Target, a protein adenylyltransferase (possibly a single domain of it): MIYTLDEIKEKTIPIAIKYGVSSMSLFGSYARGEATDESDVDLLINKGEIKGLIDFVDFIHDLEQSLKCNVDVVTTSSHNKKFLEKICKDEVLIYGR

Starting antibody Fv: VH: QVQLQESGPGLVKPSETLSLTCTVSGFIVSKYNLHWVRQAPGKGLEWLGVILRYGLTRYNTPFTSRLTISVDTSKNQFSLKLSSVTAADTAVYYCARTDHSVISHWGQGTLVTVSS VL: EIVLTQSPDFQSVTPKEKVTITCRASQSVRDRLHWYQQKPDQSPKLLIKHATELVSGIPSRFSGSGSGTDFTLTINSLEAEDAATYYCQQINKYPDTFGQGTKLEIK

Here is the predicted structure of the unmutated complex.
Amino acid sequence: MIYTLDEIKEKTIPIAIKYGVSSMSLFGSYARGEATDESDVDLLINKGEIKGLIDFVDFIHDLEQSLKCNVDVVTTSSHNKKFLEKICKDEVLIYGR
Amino acid sequence: QVQLQESGPGLVKPSETLSLTCTVSGFIVSKYNLHWVRQAPGKGLEWLGVILRYGLTRYNTPFTSRLTISVDTSKNQFSLKLSSVTAADTAVYYCARTDHSVISHWGQGTLVTVSS
Amino acid sequence: EIVLTQSPDFQSVTPKEKVTITCRASQSVRDRLHWYQQKPDQSPKLLIKHATELVSGIPSRFSGSGSGTDFTLTINSLEAEDAATYYCQQINKYPDTFGQGTKLEIK
Repeated sequence: MIYTLDEIKEKTIPIAIKYGVSSMSLFGSYARGEATDESDVDLLINKGEIKGLIDFVDFIHDLEQSLKCNVDVVTTSSHNKKFLEKICKDEVLIYGR
Repeated sequence: QVQLQESGPGLVKPSETLSLTCTVSGFIVSKYNLHWVRQAPGKGLEWLGVILRYGLTRYNTPFTSRLTISVDTSKNQFSLKLSSVTAADTAVYYCARTDHSVISHWGQGTLVTVSS
Repeated sequence: EIVLTQSPDFQSVTPKEKVTITCRASQSVRDRLHWYQQKPDQSPKLLIKHATELVSGIPSRFSGSGSGTDFTLTINSLEAEDAATYYCQQINKYPDTFGQGTKLEIK
């Protein structure tokens, strides 16, 4: 299944709110309009109120269950600054600031 | 084709560590969420835990202090270690893979007996 | 933890009859409820995913229905090969949980 941007927003924004995420952007193949039915949904988040690894795993799980596919989550606090610079080029803000 | 196969000792002494390896073919372990599930003789299925892509884990509550699930990407394998076992840990152990947010591929299972 | 309660625990059935197995969740799991078949000395086999979606290669006599807390697996016109134990599973929230199982035997 290939989601539209609006479908991704509908399925993911309530979860971002539930976990207190400050911002969320789409990147990768979905953001570039190149997604296939095997594509992961790639999200960049400011994790906001997410405080520990259990909450983070449960957040990812809720997203994967909502989208019925793998979800890659990268945080804005990642130490891999080169990777963050790469994904910022394609990112599409879907929630927050 | 996707295949998973459990291996490890069939007999473990109480208080020791149960250690199992899942060898896979047809996929790369680091690309999928991978599970361990067990079934005591004559009983139902019990979920033990998951290792997500990129190494994060989530364990069932009774096992959080005793269970370790890990991935060896160089061998394309993942493993289970369960410490301080008792007779209650006697079960058939299954490794499994998620597909489209559902556990859809299972190993054959391996019986581990904890003998006191 | 979400508890899944199956009914019945055991049923002896005649070939060609319709069989209904229920699974009740202690809280809503939306449609994230899956059905497995397990024959003796075999691993579980996925039959129905997401409450209603028949898995490719599974006979069309199997169907699933329900959402939220109440779910049903139906076998229309039972075959002898359908003698097995059936489990529901939810993965809506960790920890994943299974029902206690329903064993079907052929008369």

The Fv sits on a target helix bearing V57, D58, H61, E64 and Q65, and reaches past the loop at K68 to the strand at D72. Binder residues carry H: (heavy) or L: (light), target residues have no prefix, and numbering is sequential along each chain. Every structure and change in binding here is predicted, and none is measured. Each trial modifies the template, the best design so far.

## Trial 1

H-bonds join L:R32 to the Q65 backbone and L:Y94 to H61, while L:H50 rests against K68. How does L:R32K/L:H50G/L:Y94F affect the thermodynamic favourability of binding?

It is predicted to fall sharply, so the template stays. No reliable pose emerges to explain this, though phenylalanine lacks the tyrosine hydroxyl and glycine offers K68 no side chain.

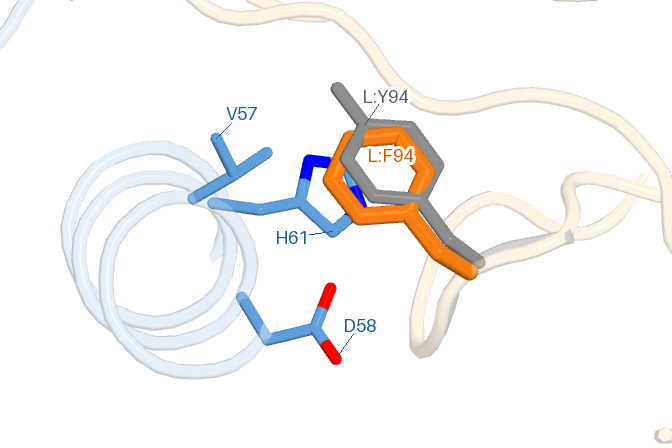
L:Y94F overlaid on the template's pose near V57, D58 and H61, with the old side chain gray, the new one orange and target residues blue. The close-ups each come from a single predicted structure, whose polar contacts are dashed; the discussion ignores those that don't recur across predictions.

## Trial 2

H:L52 contacts V57 and I60, H:L56 contacts F56 and V57, and H:T57 grazes V57. Does H:L52F/H:L56I/H:T57S improve binding?

No, predicted binding is far worse, and the substitutions are dropped. The variant cannot be placed with confidence. Both leucine replacements are hydrophobic, so this patch may be sensitive to shape.

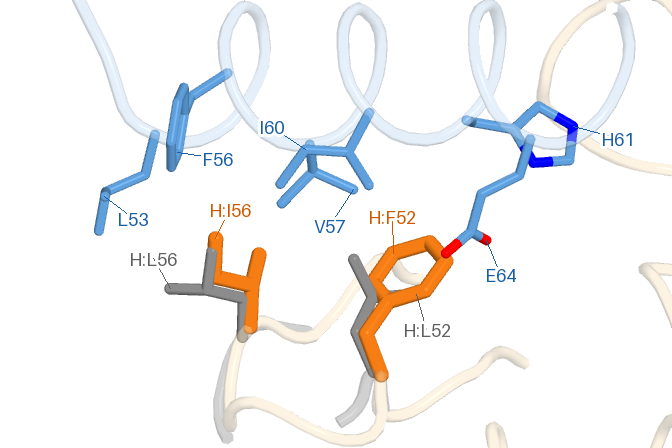
H:L52F/H:L56I overlaid on the template's pose near F56, V57 and I60.

## Trial 3

L:R30 skims Q65, L:R32 bonds to the Q65 backbone beside the like-charged K68, and L:I91 leans on Q65. Would L:R30I/L:R32N/L:I91T compromise the binder's hold?

Unlikely; the modelled hold tightens greatly, and this becomes the template. L:T91 keeps a backbone H-bond to H61 and adds an H-bond to Q65. L:N32 lies against Q65, and L:I30 makes no lasting contact. A polar partner plausibly suits the Q65 amide, but no substitution is tested alone.

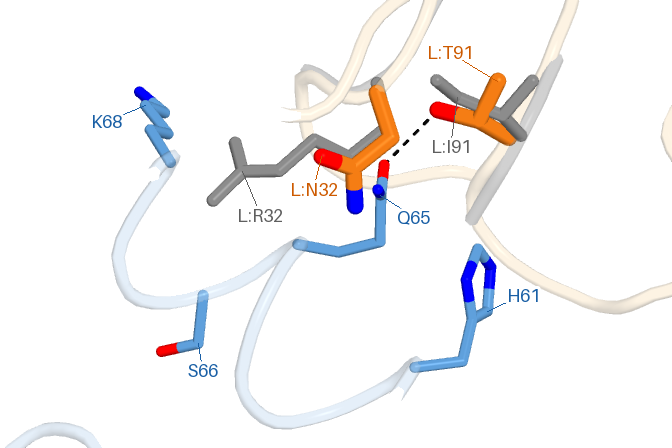
L:R32N/L:I91T with H61, Q65 and K68.

## Trial 4

In this template H:Y54 only brushes D72, and L:N32 contacts Q65. What consequence does H:Y54K/L:N32R have for binding?

Predicted binding becomes stronger, and both are kept. The restored L:R32 now forms a salt bridge with D62. H:K54 hardly reaches D72, but neighbouring H:R53 trades an H-bond to N70 for a salt bridge with D40. Added positive charge probably suits these acidic surroundings.

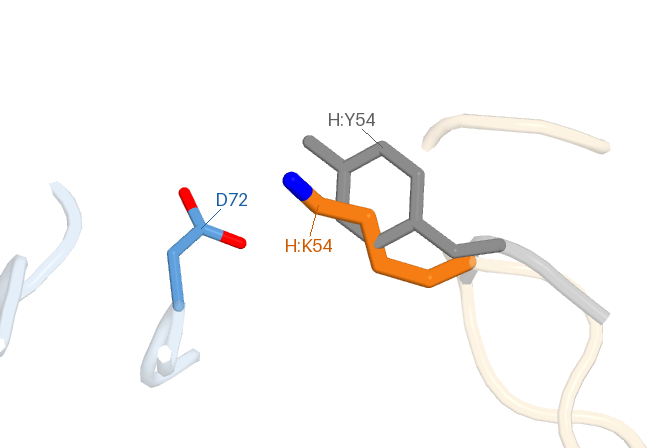
H:Y54K with D72.

## Trial 5

H:R58 lies across I54 and V57 and pairs with D58, while H:S101 touches Q65 and K68. Does H:R58N/H:S101Y make a better or a worse binder?

A far worse one is predicted, and the template stands. H:Y101 retains the serine's contacts, but H:N58 scarcely reaches the helix, and H:R53 loses D40. Giving up the length and charge of H:R58 is the likelier cause.

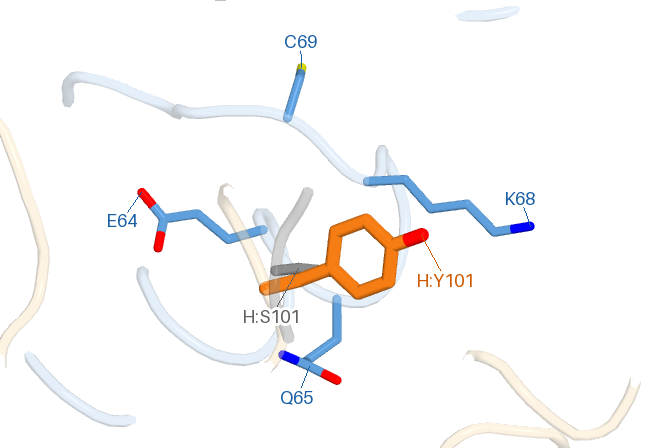
H:S101Y with E64, Q65, K68 and C69.

## Trial 6

The H:S101 backbone bonds to Q65, L:T91 bonds to H61 and Q65, and L:Y94 contacts V57 and H61. What does H:S101L/L:T91S/L:Y94H do to the favourability of binding?

It goes down in the prediction, so none is kept. L:S91 preserves both bonds, but L:H94 loses V57, and H:L101 contacts E64, K68 and C69 without bonding to Q65. Salt bridges to D40 and D62 and the H:N33 bond to E64 also vanish, suggesting a broadly disturbed fit.

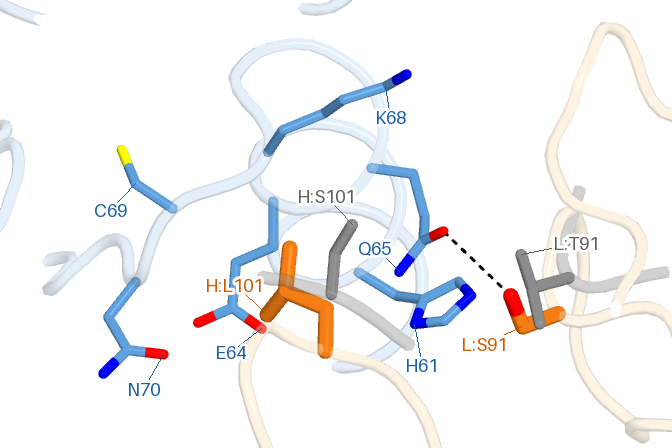
H:S101L/L:T91S with H61, E64, Q65 and K68.

## Trial 7

H:S101 sits against Q65 and K68, whereas H:S104 has no stable target contact. Is binding improved by H:S101V/H:S104A?

No, the computed effect is roughly neutral, and the template is unchanged. H:V101 keeps the backbone bond to Q65 and adds contact with E64 and C69, while H:A104 stays uninvolved. The extra packing brings no evident gain in this pairing.

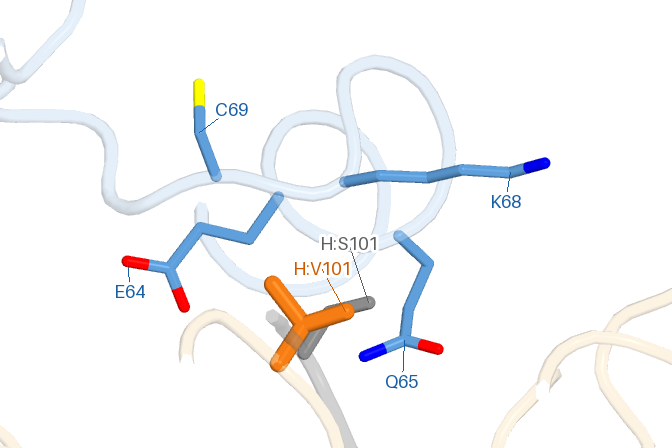
H:S101V with E64, Q65, K68 and C69.

## Trial 8

H:H100 grazes K68, H:S101 meets Q65 and K68, and L:N92 skims H61. Is H:H100K/H:S101V/L:N92S likely to loosen the binder's hold?

No, the hold is predicted to tighten, and all three enter the template. H:K100 bonds to the D37 backbone, H:V101 nestles against E64, K68 and C69, and L:S92 remains peripheral. Since the valine brought no gain in trial 7, the lysine's reach to an acidic loop is a plausible, unproven explanation.

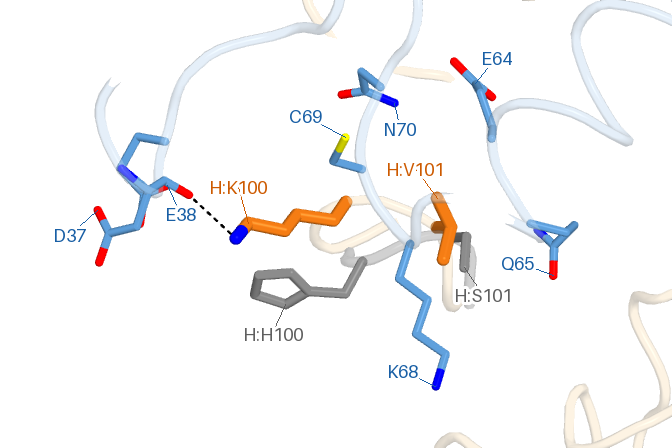
H:H100K/H:S101V with D37, E38, E64 and K68.

## Trial 9

H:R58 and L:R32 form salt bridges with D58 and D62 respectively, and L:T91 bonds to Q65. What follows for binding from H:R58Q/L:R32L/L:T91G?

Modelled binding becomes much weaker, and the variant is set aside. H:Q58 manages an H-bond to D58 but leaves I54 and V57. L:L32 still touches Q65, and L:G91 keeps just its backbone bond to H61. The lost charge pairs, packing and Q65 bonding probably add up.

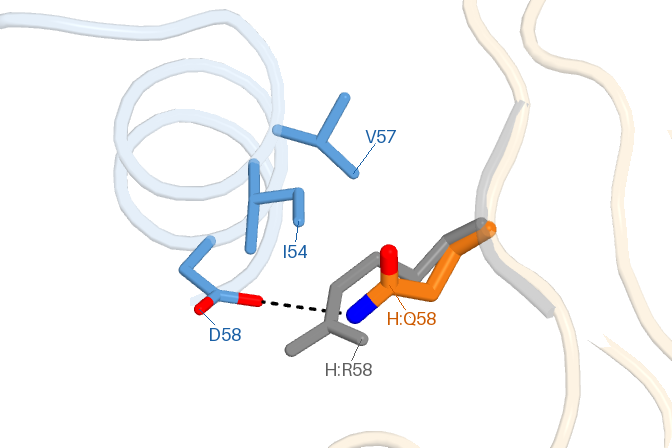
H:R58Q with I54, V57 and D58.

## Trial 10

H:N33 bonds to E64, H:K100 bonds to the D37 backbone, and L:S92 brushes H61. Is the binder better or worse with H:N33R/H:K100H/L:S92N?

It is predicted to be far worse, so the template holds. H:R33 gains a salt bridge with E64, H:H100 loses D37, and L:N92 stays marginal. The lost loop contact may matter, or arginine may be too bulky at H:33; the contacts do not settle it.

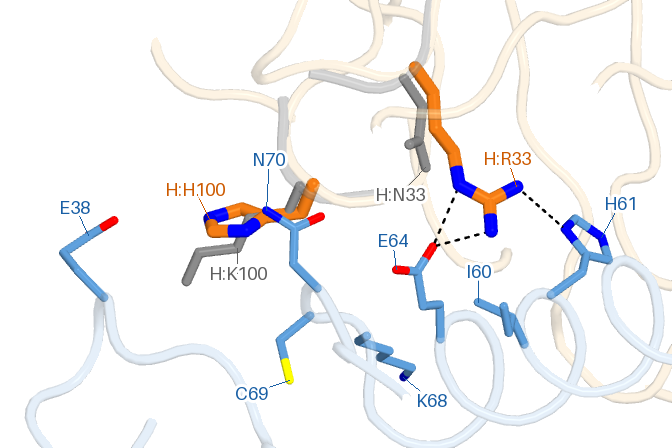
H:N33R/H:K100H with E38, E64, K68 and N70.

## Trial 11

H:R58 spans I54, V57 and D58, and L:R32 spans D62 and Q65. How does the favourability of binding respond to H:R58Q/L:R32T?

The prediction is a steep drop, and neither is retained. H:Q58 is left with glancing contacts, and L:T32 touches Q65 without reaching D62. Elsewhere H:L56 loses F56 and H:N33 loses its E64 bond. Alongside trials 5 and 9, this suggests that H:R58 is an anchor.

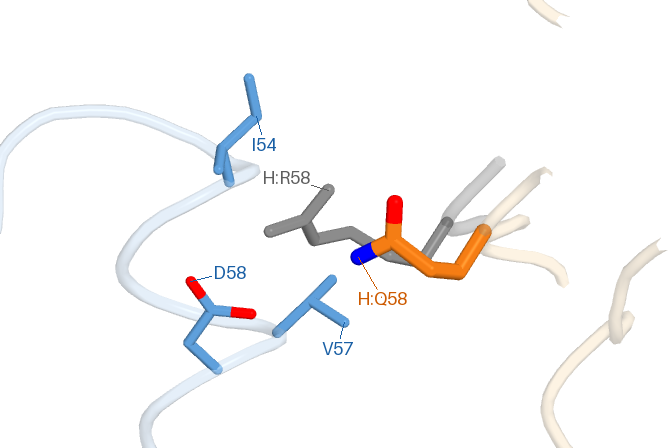
H:R58Q beside I54, V57 and D58.

## Trial 12

H:R53 pairs with D40 and D72, and H:V101 rests on E64, K68 and C69. Does H:R53E/H:V101S strengthen binding?

No, computed binding is far weaker, and the pair is discarded. There is no trustworthy pose. Earlier templates tolerate H:S101, so suspicion falls on placing a glutamate near two aspartates that would repel it.

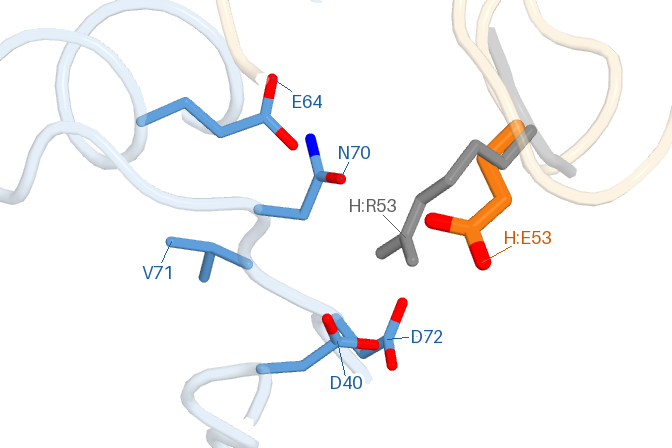
H:R53E overlaid on the template's pose near D40, N70 and D72.

## Trial 13

L:R32 pairs with D62, and L:T91 bonds to H61 and Q65. Would L:R32V/L:T91H compromise the hold on the target?

Yes, the predicted hold weakens, and the template stays. L:V32 contacts only Q65, and L:H91 lies against H61, keeping its backbone bond there. Q65 loses its bonds to both L:91 and the H:V101 backbone, which may explain the decline, perhaps together with the missing salt bridge.

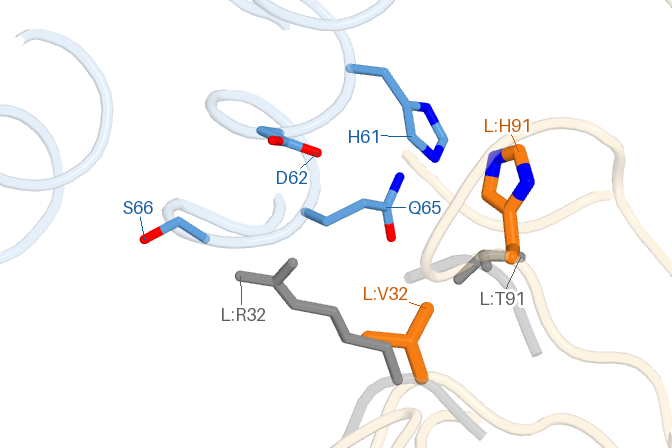
L:R32V/L:T91H with H61, D62 and Q65.

## Trial 14

H:N33 bonds to E64, the H:V101 backbone bonds to Q65, and L:R32 pairs with D62. What is the consequence of H:N33D/H:V101L/L:R32Q?

Binding is expected to become much weaker, so none carries forward. H:D33 puts negative charge beside E64, H:L101 drops the Q65 bond, and L:Q32 bonds to the Q65 backbone but gives up D62. H:R53 shifts from D40 to E64, and H:K100 from D37 to E38. Repulsion at E64 probably contributes.

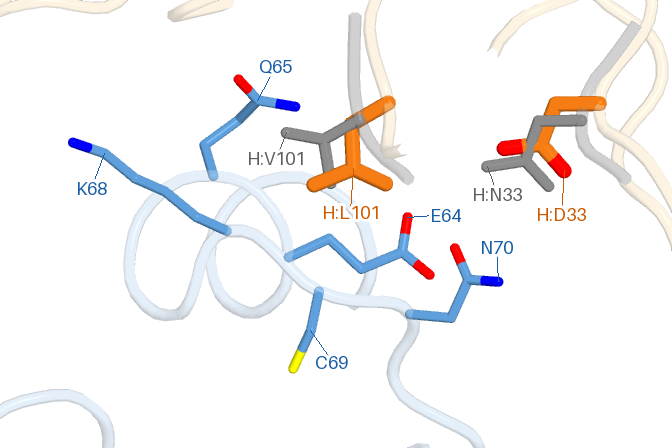
H:N33D/H:V101L with E64, Q65, K68 and C69.

## Trial 15

H:N33 engages E64, L:R32 engages D62 and Q65, and L:S92 grazes H61. Does H:N33H/L:R32N/L:S92N give a better or a worse binder?

Neither; predicted binding is comparable, and the template remains. H:H33 keeps the E64 bond and also presses against that residue, while L:N32 and L:N92 make only faint contact. Either the D62 salt bridge is dispensable or gains elsewhere offset its loss.

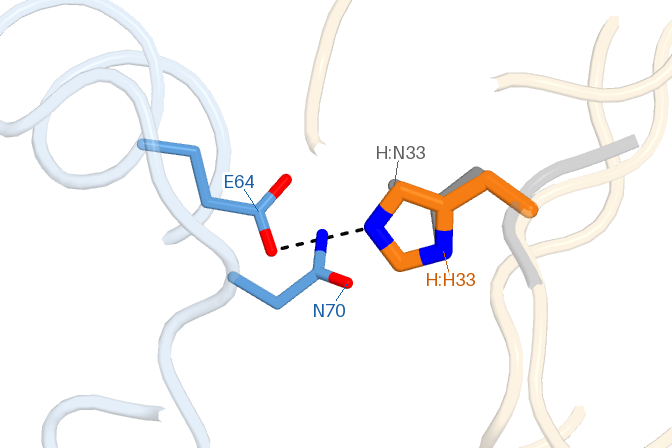
H:N33H with E64 and N70.

## What the target favours

The best design is the template from trial 8, predicted to bind far better than the start: VH: QVQLQESGPGLVKPSETLSLTCTVSGFIVSKYNLHWVRQAPGKGLEWLGVILRKGLTRYNTPFTSRLTISVDTSKNQFSLKLSSVTAADTAVYYCARTDKVVISHWGQGTLVTVSS VL: EIVLTQSPDFQSVTPKEKVTITCRASQSVIDRLHWYQQKPDQSPKLLIKHATELVSGIPSRFSGSGSGTDFTLTINSLEAEDAATYYCQQTSKYPDTFGQGTKLEIK

It differs from the start by H:Y54K/H:H100K/H:S101V/L:R30I/L:I91T/L:N92S.

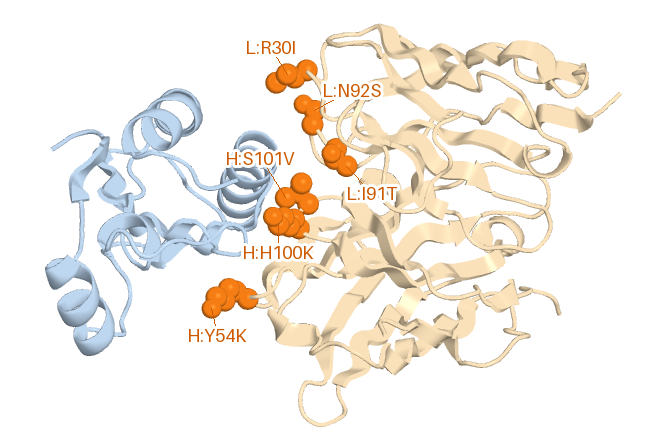
The whole final complex, with the target pale blue, the binder pale orange and side chains that differ from the start as orange spheres.

The predictions favour long, positive side chains facing the target's acidic groups: H:R58 at D58, H:R53 between D40 and D72, and probably H:K100 at the D37 loop. L:R32 at D62 appears more negotiable. On the helix they favour leucines at H:52 and H:56 around V57, L:Y94 against V57 and H61, a small H-bonding residue such as L:T91 at Q65, and a neutral H-bond partner for E64 at H:33. Serine or valine suits H:101.

They disfavour acidic residues at H:33 or H:53, shortening H:R58, and losing the Q65 bond at L:91. Variants with arginine at H:33, or leucine or tyrosine at H:101, also fare poorly. Because every trial combines substitutions, each of these preferences is an inference.